# Point mutations in a minibinder against RecO

The target is the DNA repair protein RecO from Eubacteriales.

Target sequence: MKLYKVLAVVLNSREMRDAHRILTIFSKEQGKIKVVAHGVTKPTSRKRGAVQSFSVTDFLLRRGRELDSISQCESREFFPGLWEDLDKMLYAGHIAELVDALTVDGDPHEAVFIHITKALRELDKTSDPELVVRWFELRLMALLGYLPGLNGCVNCGGELNGSTARFSTQAGGLVCSRCAAGAGGISCNKGTVAVMNTLLNWDIDKINRVRVAQPSRAQMKSIMREYLQWHMEKRSRSLQFMDKLNSFNPVYK

Starting binder sequence: SNMTKEEAKELAEKLLEIAIKEEFDDIQIQILKLALKNYPTTPDEKFVEYAEILKEIIENSLK

The predicted pose of the binder on its target:
């Protein structure tokens, strides 16, 4: 039986009746893998924290016929602040589900691994988890080869000179008012375009100092929900969840 | 919503029982646990909103 090492983030974890857990992990070296953990529910188990969702863990894995199993694991990083804030837990679950839904099993993508790890670390301490999630979503799409066109009309190549452009998911980006005539899409005003470009170009440590007005938050949310949905064949649980959170949250913002 | 905060708490407790019994994802279970832990300090309308969101998530997962 072959042993191999990976550094991975735990995307999801669930306990089974026989005191074992089934994990989906996203590894730096081997991509997304589904693995089984035995004995982790014992009170004295050293593995319990290392197999918790969102933990970044060094795994020693053993190949199996159906599932690989955990031989050893050691937590490298964990994010206790996520577990103390309901909104942060909801957002962390969302970004984990996006990585799970948009990646192929066994297909390594180091940049995505670094990206989700950085996002979880920032969510852990941020005062603006929604902005961190928008930053994550936009950059994830860029890393996966679905960078939306934000620097000119994707139809004519012209400048976006008006106060309002429209985001066309089918066209893959912004269209000017002339090209958008009757074509649909989501309103995307100049301020929103500026924020989206900031999220694509700035490091997360600078993003924490960005203030985003509610109209731009609403536009980005609608755009990213539609754009993510288009690039996934099925509506994800996290997209449904975000949709319902929206239905209630405008009253409490 | 017609649901009181106390009724929302009872719903969340039932949803947690279902999620554990049906072996739901760790995150869904922990969200329910945290919502219940935060019950005393969560404003009434916000807690009712969370309970309604979580009800729908759990119901969709049972499909």
């Amino acid at each position: 039986m072959k042993l191999y090492k990976v550094l991975a983030v735990v995307l999801n974890s669930r306990e089974m009746r026989d005191a074992h857990r089934i994990l989906t992990i996203f590894s730096k070296e081997q991509g997304k893998i589904k693995v089984v953990a035995h004995g982790v529910t014992k009170p004295t188990s050293r593995k319990r924290g290392a197999v918790q969702s969102f933990s970044v863990t060094d795994f020693l894995l053993r190949r199996g016929r159906e599932l690989d199993s955990i031989s050893q694991c050691e937590s490298r990083e964990f994010f206790p602040g996520l577990w103390e804030d309901l909104d942060k837990m909801l957002y962390a679950g969302h970004i984990a589900e996006l990585v799970d839904a948009l990646t192929v099993d066994g297909d390594p993508h180091e940049a995505v691994f670094i990206h989700i790890t950085k996002a979880l670390r920032e969510l852990d301490k941020t005062s603006d988890p929604e902005l961190v999630v928008r930053w994550f979503e936009l950059r994830l799409m860029a890393l996966l080869g679905y960078l939306p066109g934000l620097n000119g009309c994707v139809n004519c190549g012209g400048e976006l000179n008006g106060s309002t452009a429209r985001f066309s998911t089918q066209a893959g980006g912004l269209v000017c008012s002339r090209c958008a005539a009757g074509a649909g899409g989501i309103s995307c005003n100049k301020g929103t375009v500026a924020v989206m470009n900031t999220l694509l170009n700035w490091d997360i440590d600078k993003i924490n100092r960005v203030r985003v007005a509610q109209p731009s938050r609403a536009q980005m949310k609608s755009i990213m929900r539609e754009y993510l949905q288009w690039h996934m064949e099925k509506r994800s649980r996290s997209l449904q969840f975000m949709d319902k959170l929206n239905s209630f949250n405008p009253v409490y913002k | 919503s017609n649901m009181t905060k106390e009724e929302a708490k009872e719903l969340a407790e039932k949803l947690l029982e279902i999620a554990i019994k049906e072996e739901f994802d760790d995150i869904q279970i922990q969200i329910l646990k945290l919502a219940l832990k935060n019950y005393p300090t969560t404003p009434d309308e916000k807690f009712v909103e969370y309970a309604e969101i979580l009800k729908e998530i759990i119901e969709n997962s049972l499909k």

All structures and outcomes here are computed predictions, untested by experiment.

1. Against the starting design, the D26Y mutant, altered in helix 2, roughly ties on predicted affinity. Binder Asp26 pairs its backbone with target Ser13 and forms a salt bridge with target Arg21, whereas tyrosine makes no lasting contact and the binder shifts. The contacts do not explain why this loss is tolerated. The starting design remains the current lead.

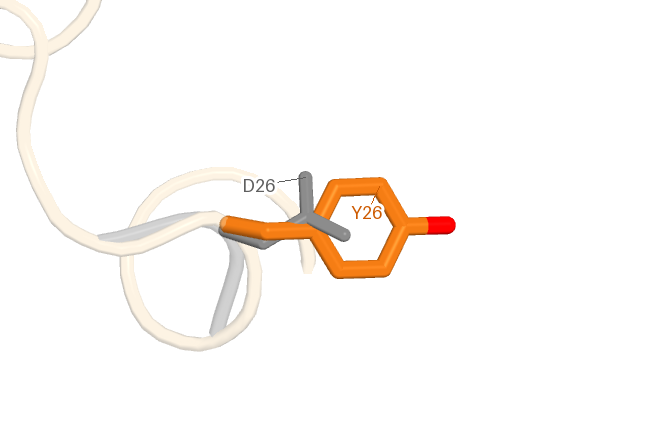
D26Y with the old binder laid onto the new pose, the old side chain gray and the new one orange; target residues, blue in close-ups, are too distant to appear. In every panel, a dashed line is a polar contact in that particular model; the text counts only contacts that most of the models share.

2. With Q30R in helix 2, the binder is predicted to hold the target about as tightly as the current lead does. Binder Gln30 rests against target Trp83, while arginine finds no steady partner in a shifted pose. That contact therefore seems dispensable in this design, and the mutation is not kept.

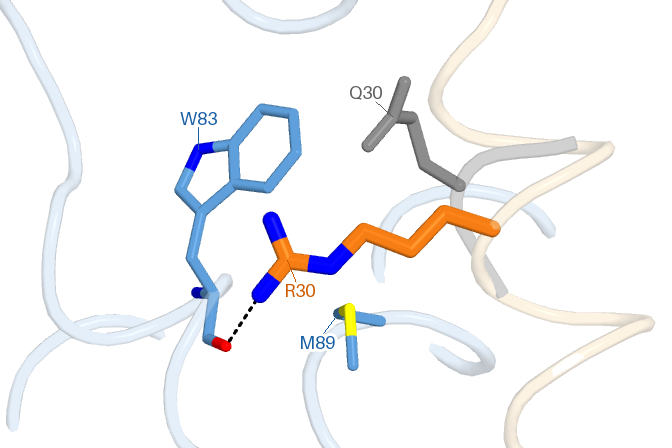
Q30R, shown with target Trp83 and Met89.

3. For E49K in helix 3, computed affinity is largely retained, and the current lead stands. Neither side chain engages the target steadily, which may be why reversing the charge matters little. As the pose shifts, binder Ile27 trades target Ser53 for Met89.

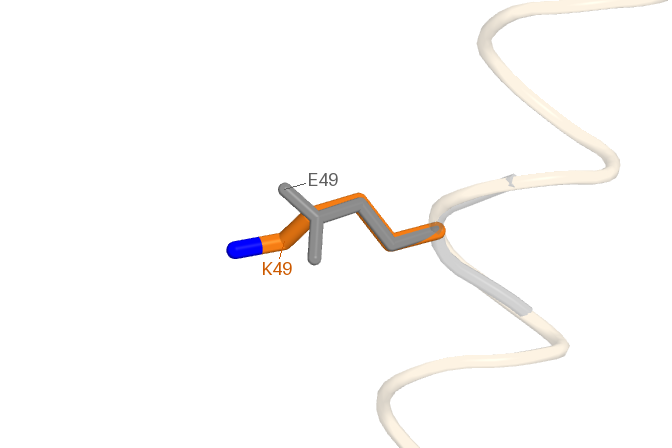
E49K with the old binder laid onto the new pose and no target residue near enough to draw.

4. Against the current lead, the helix 2 mutant Q30V loses on predicted affinity. Valine keeps the contact with target Trp83 and adds target Met89, so the contacts alone do not explain the loss. One possibility is that β-branched valine suits a helix less well than either glutamine or the tolerated arginine.

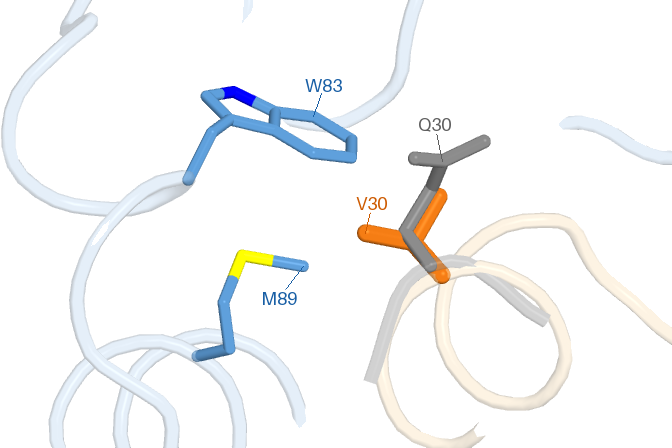
Q30V, shown with target Trp83 and Met89.

5. The Q28E mutant, also in helix 2, is modelled to bind less tightly than the current lead. Binder Gln28 has no steady partner, and glutamate only grazes target Asn12 and Ser13. The binder shifts, and its Glu22, Asp25 and Glu56 gain polar contacts with target Arg14, Arg21 and His94, respectively. These gains leave the decline unexplained, although bringing a charge to the interface without a partner may carry a cost.

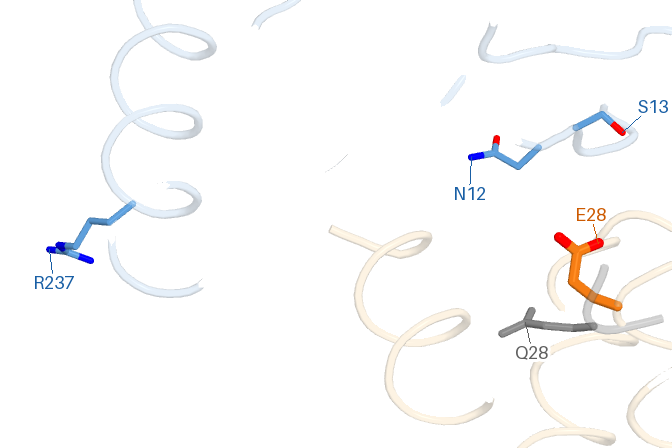
Q28E, shown with target Asn12, Ser13 and Arg237.

6. For L34N in helix 2, predicted affinity is diminished relative to the current lead. Binder Leu34 lies against target Asp85, Leu86 and Met89. The mutant cannot be placed reliably on the target, so its contacts are unknown, and the loss of hydrophobic packing is only a plausible cause.

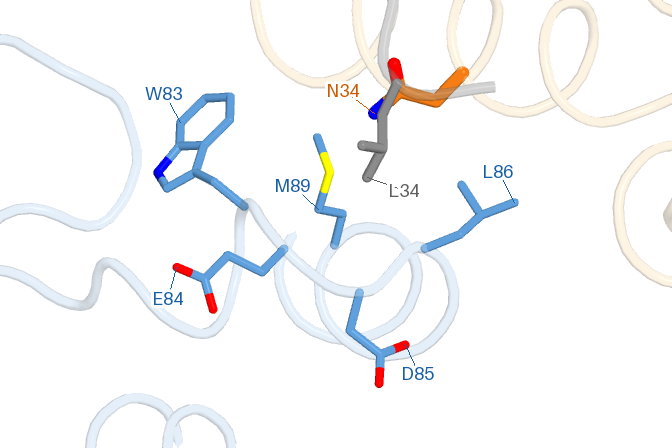
L34N, shown with target Trp83, Glu84, Asp85, Leu86 and Met89.

7. Against the current lead, the E23G mutant, altered in the loop between helices 1 and 2, wins on predicted affinity by a wide margin. Binder Glu23 lies against target Met16 and hydrogen-bonds to the backbone of target Arg17; glycine instead bonds through its own backbone to target Arg14. The pose shifts, and binder Asp26 gains packing and hydrogen bonds with target Ser53. Glycine allows backbone angles that other residues disfavor, which may let the loop seat helix 2 better. E23G is carried forward.

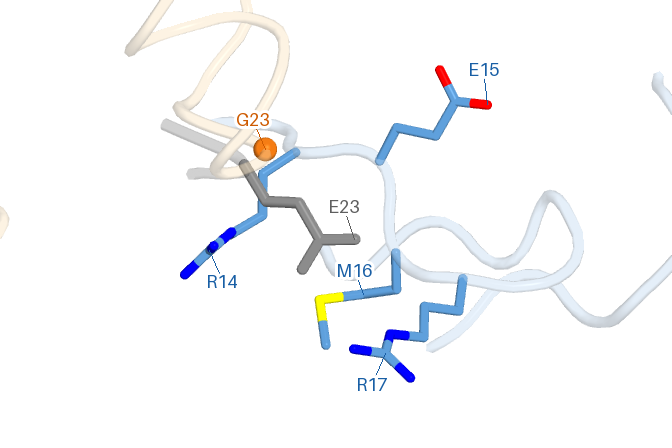
E23G, shown with target Arg14, Glu15, Met16 and Arg17.

8. With D25P in the same loop, the complex is expected to be less tight than that of the current lead. Proline keeps the aspartate's contact with target Asn12 and adds target Arg14. Among other rearrangements, binder Asp26 gains a salt bridge to target Arg21, but it and binder Ile27 both lose their packing against target Ser53. The rigid ring may disturb how the start of helix 2 meets the target.

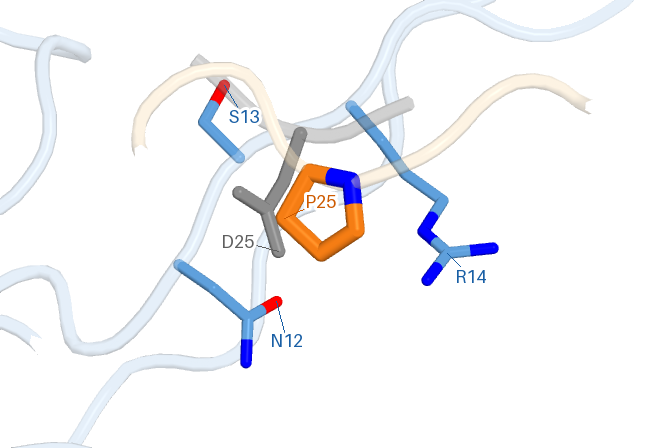
D25P, shown with target Asn12, Ser13 and Arg14.

9. For E22F in helix 1, computed affinity falls far below that of the current lead. The backbone of binder Glu22 hydrogen-bonds to target Arg14, whereas phenylalanine merely brushes target Arg14 and Glu15. The shifted binder makes some new contacts, but its Asp26 loses the backbone pairing with target Ser13. A bulky, uncharged ring may suit the arginine's surroundings less well than an acid does.

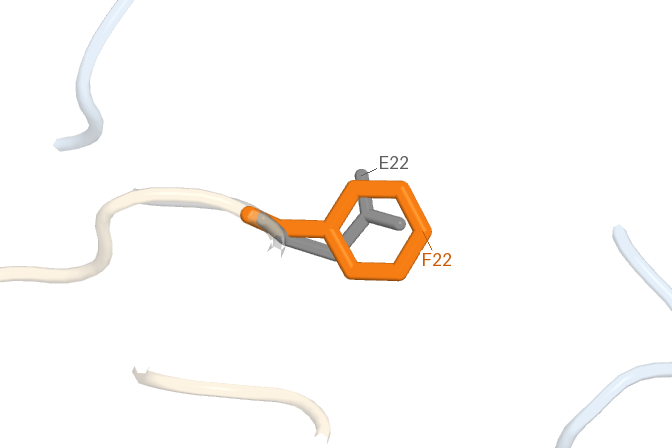
E22F with the old binder laid onto the new pose and no target residue near enough to draw.

10. Against the current lead, which now carries Gly23, the helix 2 mutant L34N loses heavily on predicted affinity. Leucine sits against target Glu84, Asp85, Leu86 and Met89, while asparagine scarcely reaches the last two and the binder adopts a different pose. Together with mutant 6, this suggests that a polar amide cannot replace leucine on this hydrophobic patch.

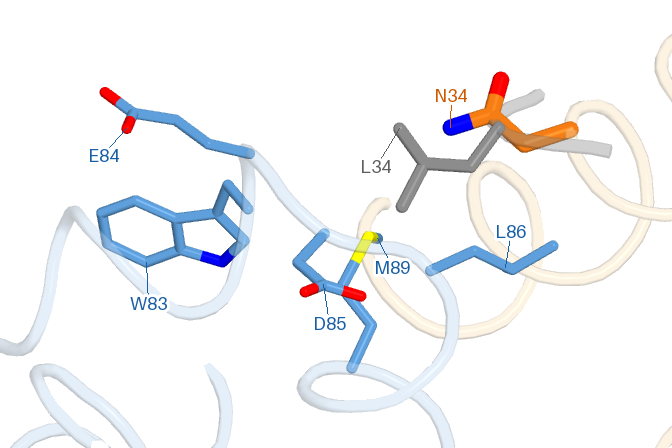
L34N, shown with target Trp83, Glu84, Asp85, Leu86 and Met89.

11. The helix 2 mutant D26N is predicted to bind far less tightly than the current lead. Binder Asp26 hydrogen-bonds with target Ser13 and Ser53 and rests on target Trp83; asparagine holds none of these steadily. In the shifted pose, binder Gln30 also leaves Trp83, although binder Lys46 gains a salt bridge to target Asp87. Since D26Y is tolerated in the starting design, the aspartate's importance probably depends on the pose that accompanies Gly23.

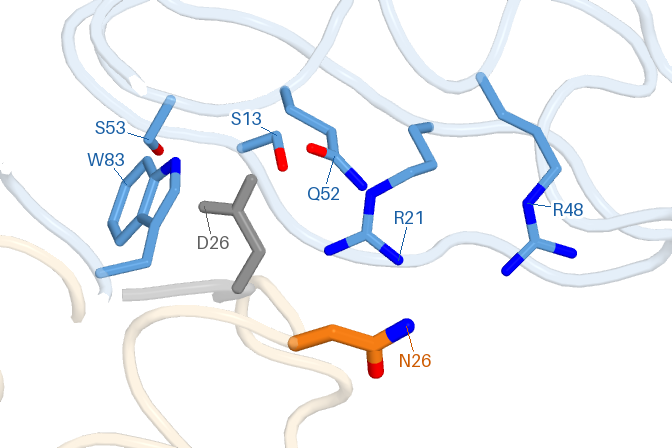
D26N, shown with target residues including Ser13, Arg21, Ser53 and Trp83.

12. For I27T in helix 2, modelled affinity drops relative to the current lead. Binder Ile27 touches target Asn12, Ser53, Phe54, Met89 and Gly93. Threonine, in a different pose, keeps only Ser53 and Phe54 and adds target Trp83. It appears to give up part of the packing without making a hydrogen bond in return.

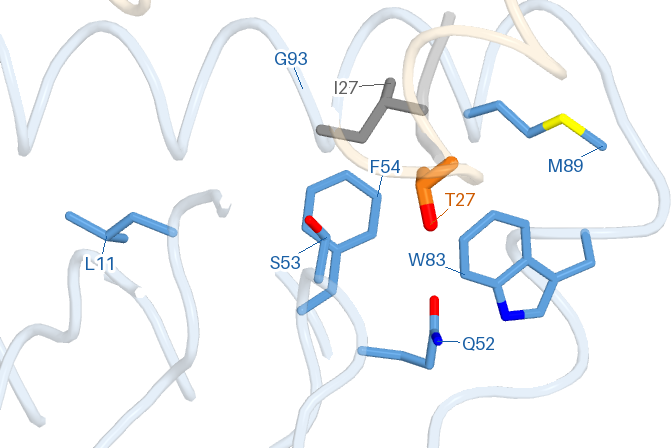
I27T, shown with target residues including Ser53, Phe54, Trp83 and Met89.

13. Against the current lead, the helix 1 mutant E22Q loses on predicted affinity. Glutamine still hydrogen-bonds to target Arg14, as the glutamate's backbone does, but the pose shifts. Binder Asp26 loosens from target Ser53, and binder Ile27 leaves target Met89. Both mutations at binder position 22 remove a negative charge near the arginine, suggesting that this charge helps position the binder.

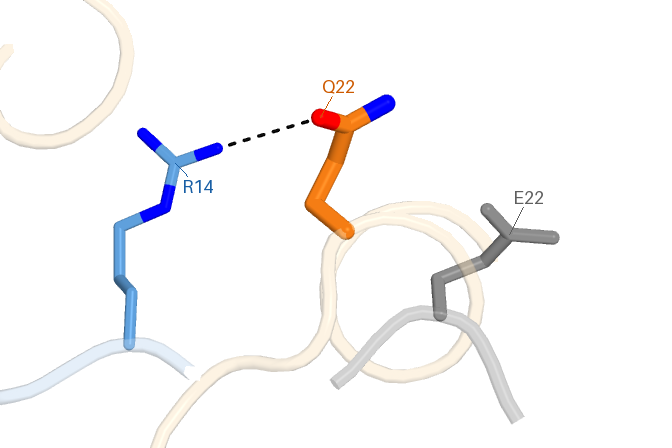
E22Q, shown with target Arg14.

14. With I27N in helix 2, the binder is predicted to hold the target more tightly than the current lead does. Asparagine keeps the isoleucine's contacts with target Asn12 and Phe54, and hydrogen-bonds to target Ser53 and the backbone of target Leu11. As the pose shifts, binder Asp26 gives up its bonds to Ser53, while binder Ala35 and Tyr50 settle against target Leu86 and Asp87, respectively. The amide seems to satisfy polar groups that neither isoleucine nor threonine bonds with. E23G/I27N becomes the current lead.

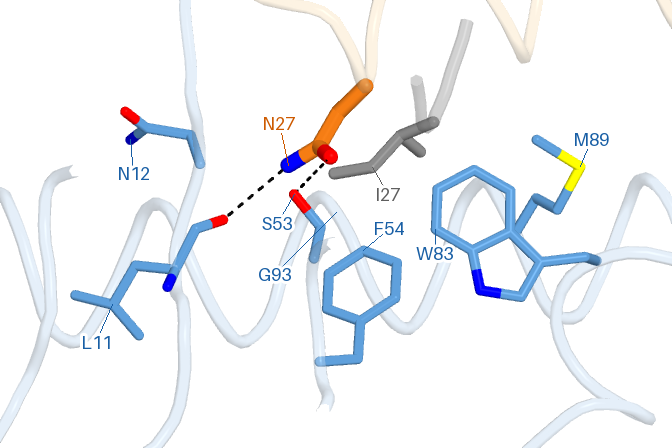
I27N, shown with target residues including Leu11, Asn12, Ser53 and Phe54.

15. For Y50A in helix 3, computed affinity is greatly diminished relative to the current lead. Binder Tyr50 covers target Leu86, Asp87 and Leu90 and hydrogen-bonds to Asp87, whereas alanine only skims Leu86. Binder Lys46 gains a salt bridge to the same aspartate, which apparently cannot make up for the missing ring and hydroxyl.

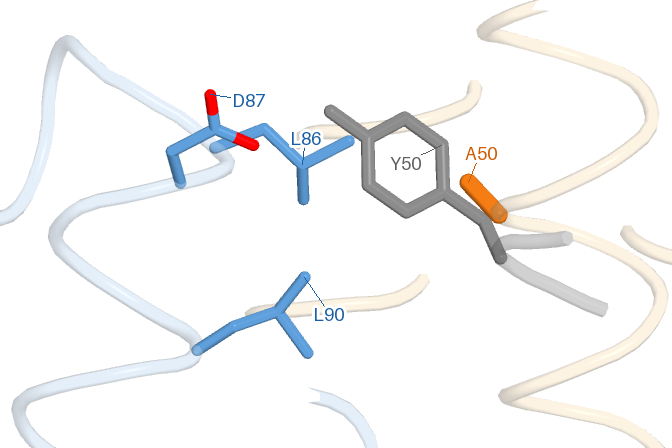
Y50A, shown with target Leu86, Asp87 and Leu90.

16. The helix 2 mutant N27P is expected to bind far less tightly than the current lead. Proline touches target Asn12, Ser53 and Phe54 but cannot reproduce the asparagine's hydrogen bonds to target Leu11 and Ser53. The binder shifts, its loop making new backbone bonds with target Ser13 and Glu15. Loss of the amide is a likely cause, though proline's constraint on the backbone may contribute.

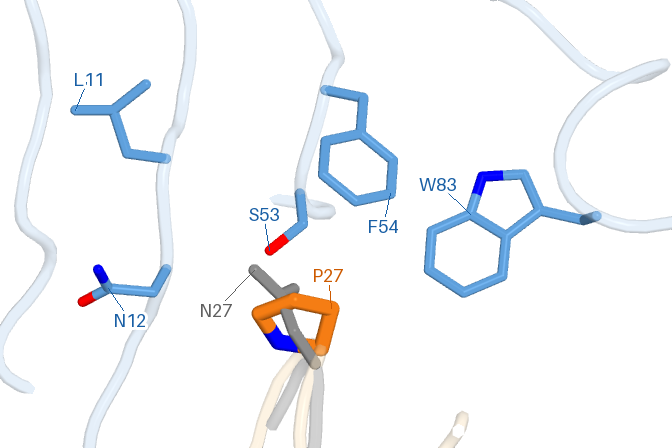
N27P, shown with target Leu11, Asn12, Ser53, Phe54 and Trp83.

17. Against the current lead, the helix 2 mutant I31A wins on predicted affinity. Binder Ile31 presses against target Met89 and Leu90, while alanine makes only glancing contact with these and with target Leu86. Binder Ala35 also loses its contact with Leu86. The contacts do not account for the gain, but a small, helix-favoring residue may relieve crowding. I31A is carried forward.

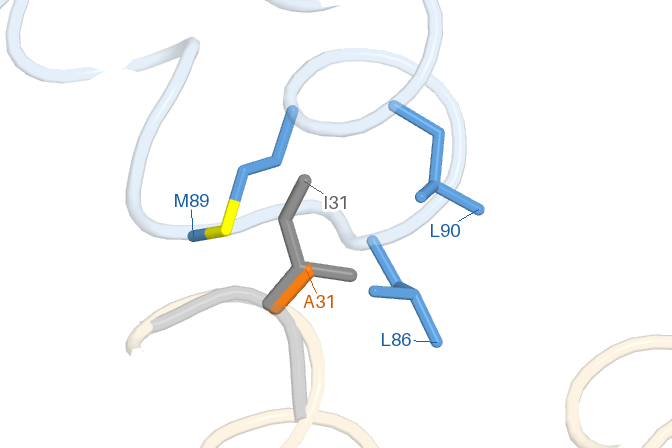
I31A, shown with target Leu86, Met89 and Leu90.

18. For Y50L in helix 3, modelled affinity falls far below that of the current lead. Leucine keeps the contact with target Leu86 but loses those with target Asp87 and Leu90, including the hydrogen bond. Binder Lys46 again pairs with the aspartate. Hydrophobic character alone thus seems insufficient, although neither this mutant nor Y50A separates the role of the ring from that of the hydroxyl.

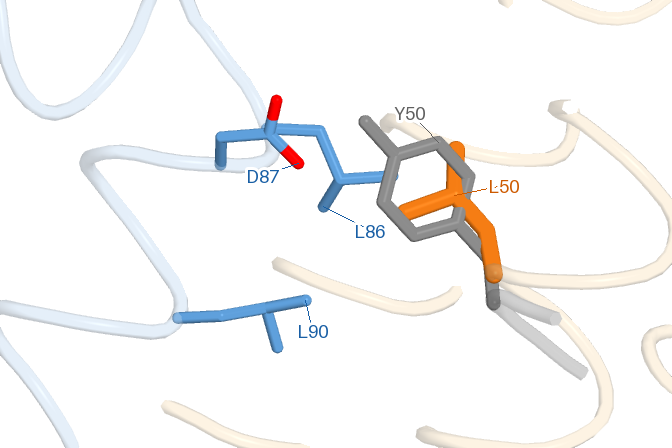
Y50L, shown with target Leu86, Asp87 and Leu90.

The best design overall is E23G/I27N/I31A, which has a confidently modelled interface and is predicted to bind far better than the starting design.

Final binder sequence: SNMTKEEAKELAEKLLEIAIKEGFDDNQIQALKLALKNYPTTPDEKFVEYAEILKEIIENSLK

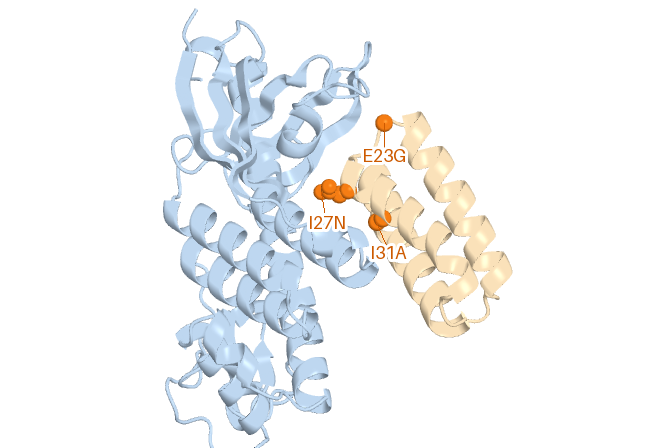
The whole final complex, with the target pale blue, the binder pale orange and the side chains that differ from the start as orange spheres.

The predictions favor a binder that meets two kinds of surface on RecO. The first is largely polar, comprising the target strand from Leu11 to Arg14 together with Arg21 and Ser53. Here the preferred binder has glycine at position 23, whose backbone bonds to Arg14, and aspartate at 26, which pairs with the Ser13 backbone and the charge of Arg21. Binder position 27 does best with asparagine, which links target Leu11 and Ser53 while resting on target Phe54. Glutamate at 22 and aspartate at 25 are worth keeping. The substitutions to avoid on this side are phenylalanine or glutamine at 22, proline at 25 or 27, asparagine at 26 and threonine at 27.

The second surface is helical and mostly hydrophobic, built from target Trp83, Leu86, Met89 and Leu90. Against it, the predictions favor leucine at binder position 34, a small alanine at 31, and tyrosine at 50, which combines broad packing with a hydrogen bond to target Asp87. Binder Gln30 rests on target Trp83; in the starting design, arginine is tolerated in its place but valine is disfavored. Binder Glu56 forms a salt bridge with target Arg225, though no mutant tests its value. On this surface, the largest predicted losses come from placing a polar amide at binder position 34 or a smaller aliphatic side chain at 50.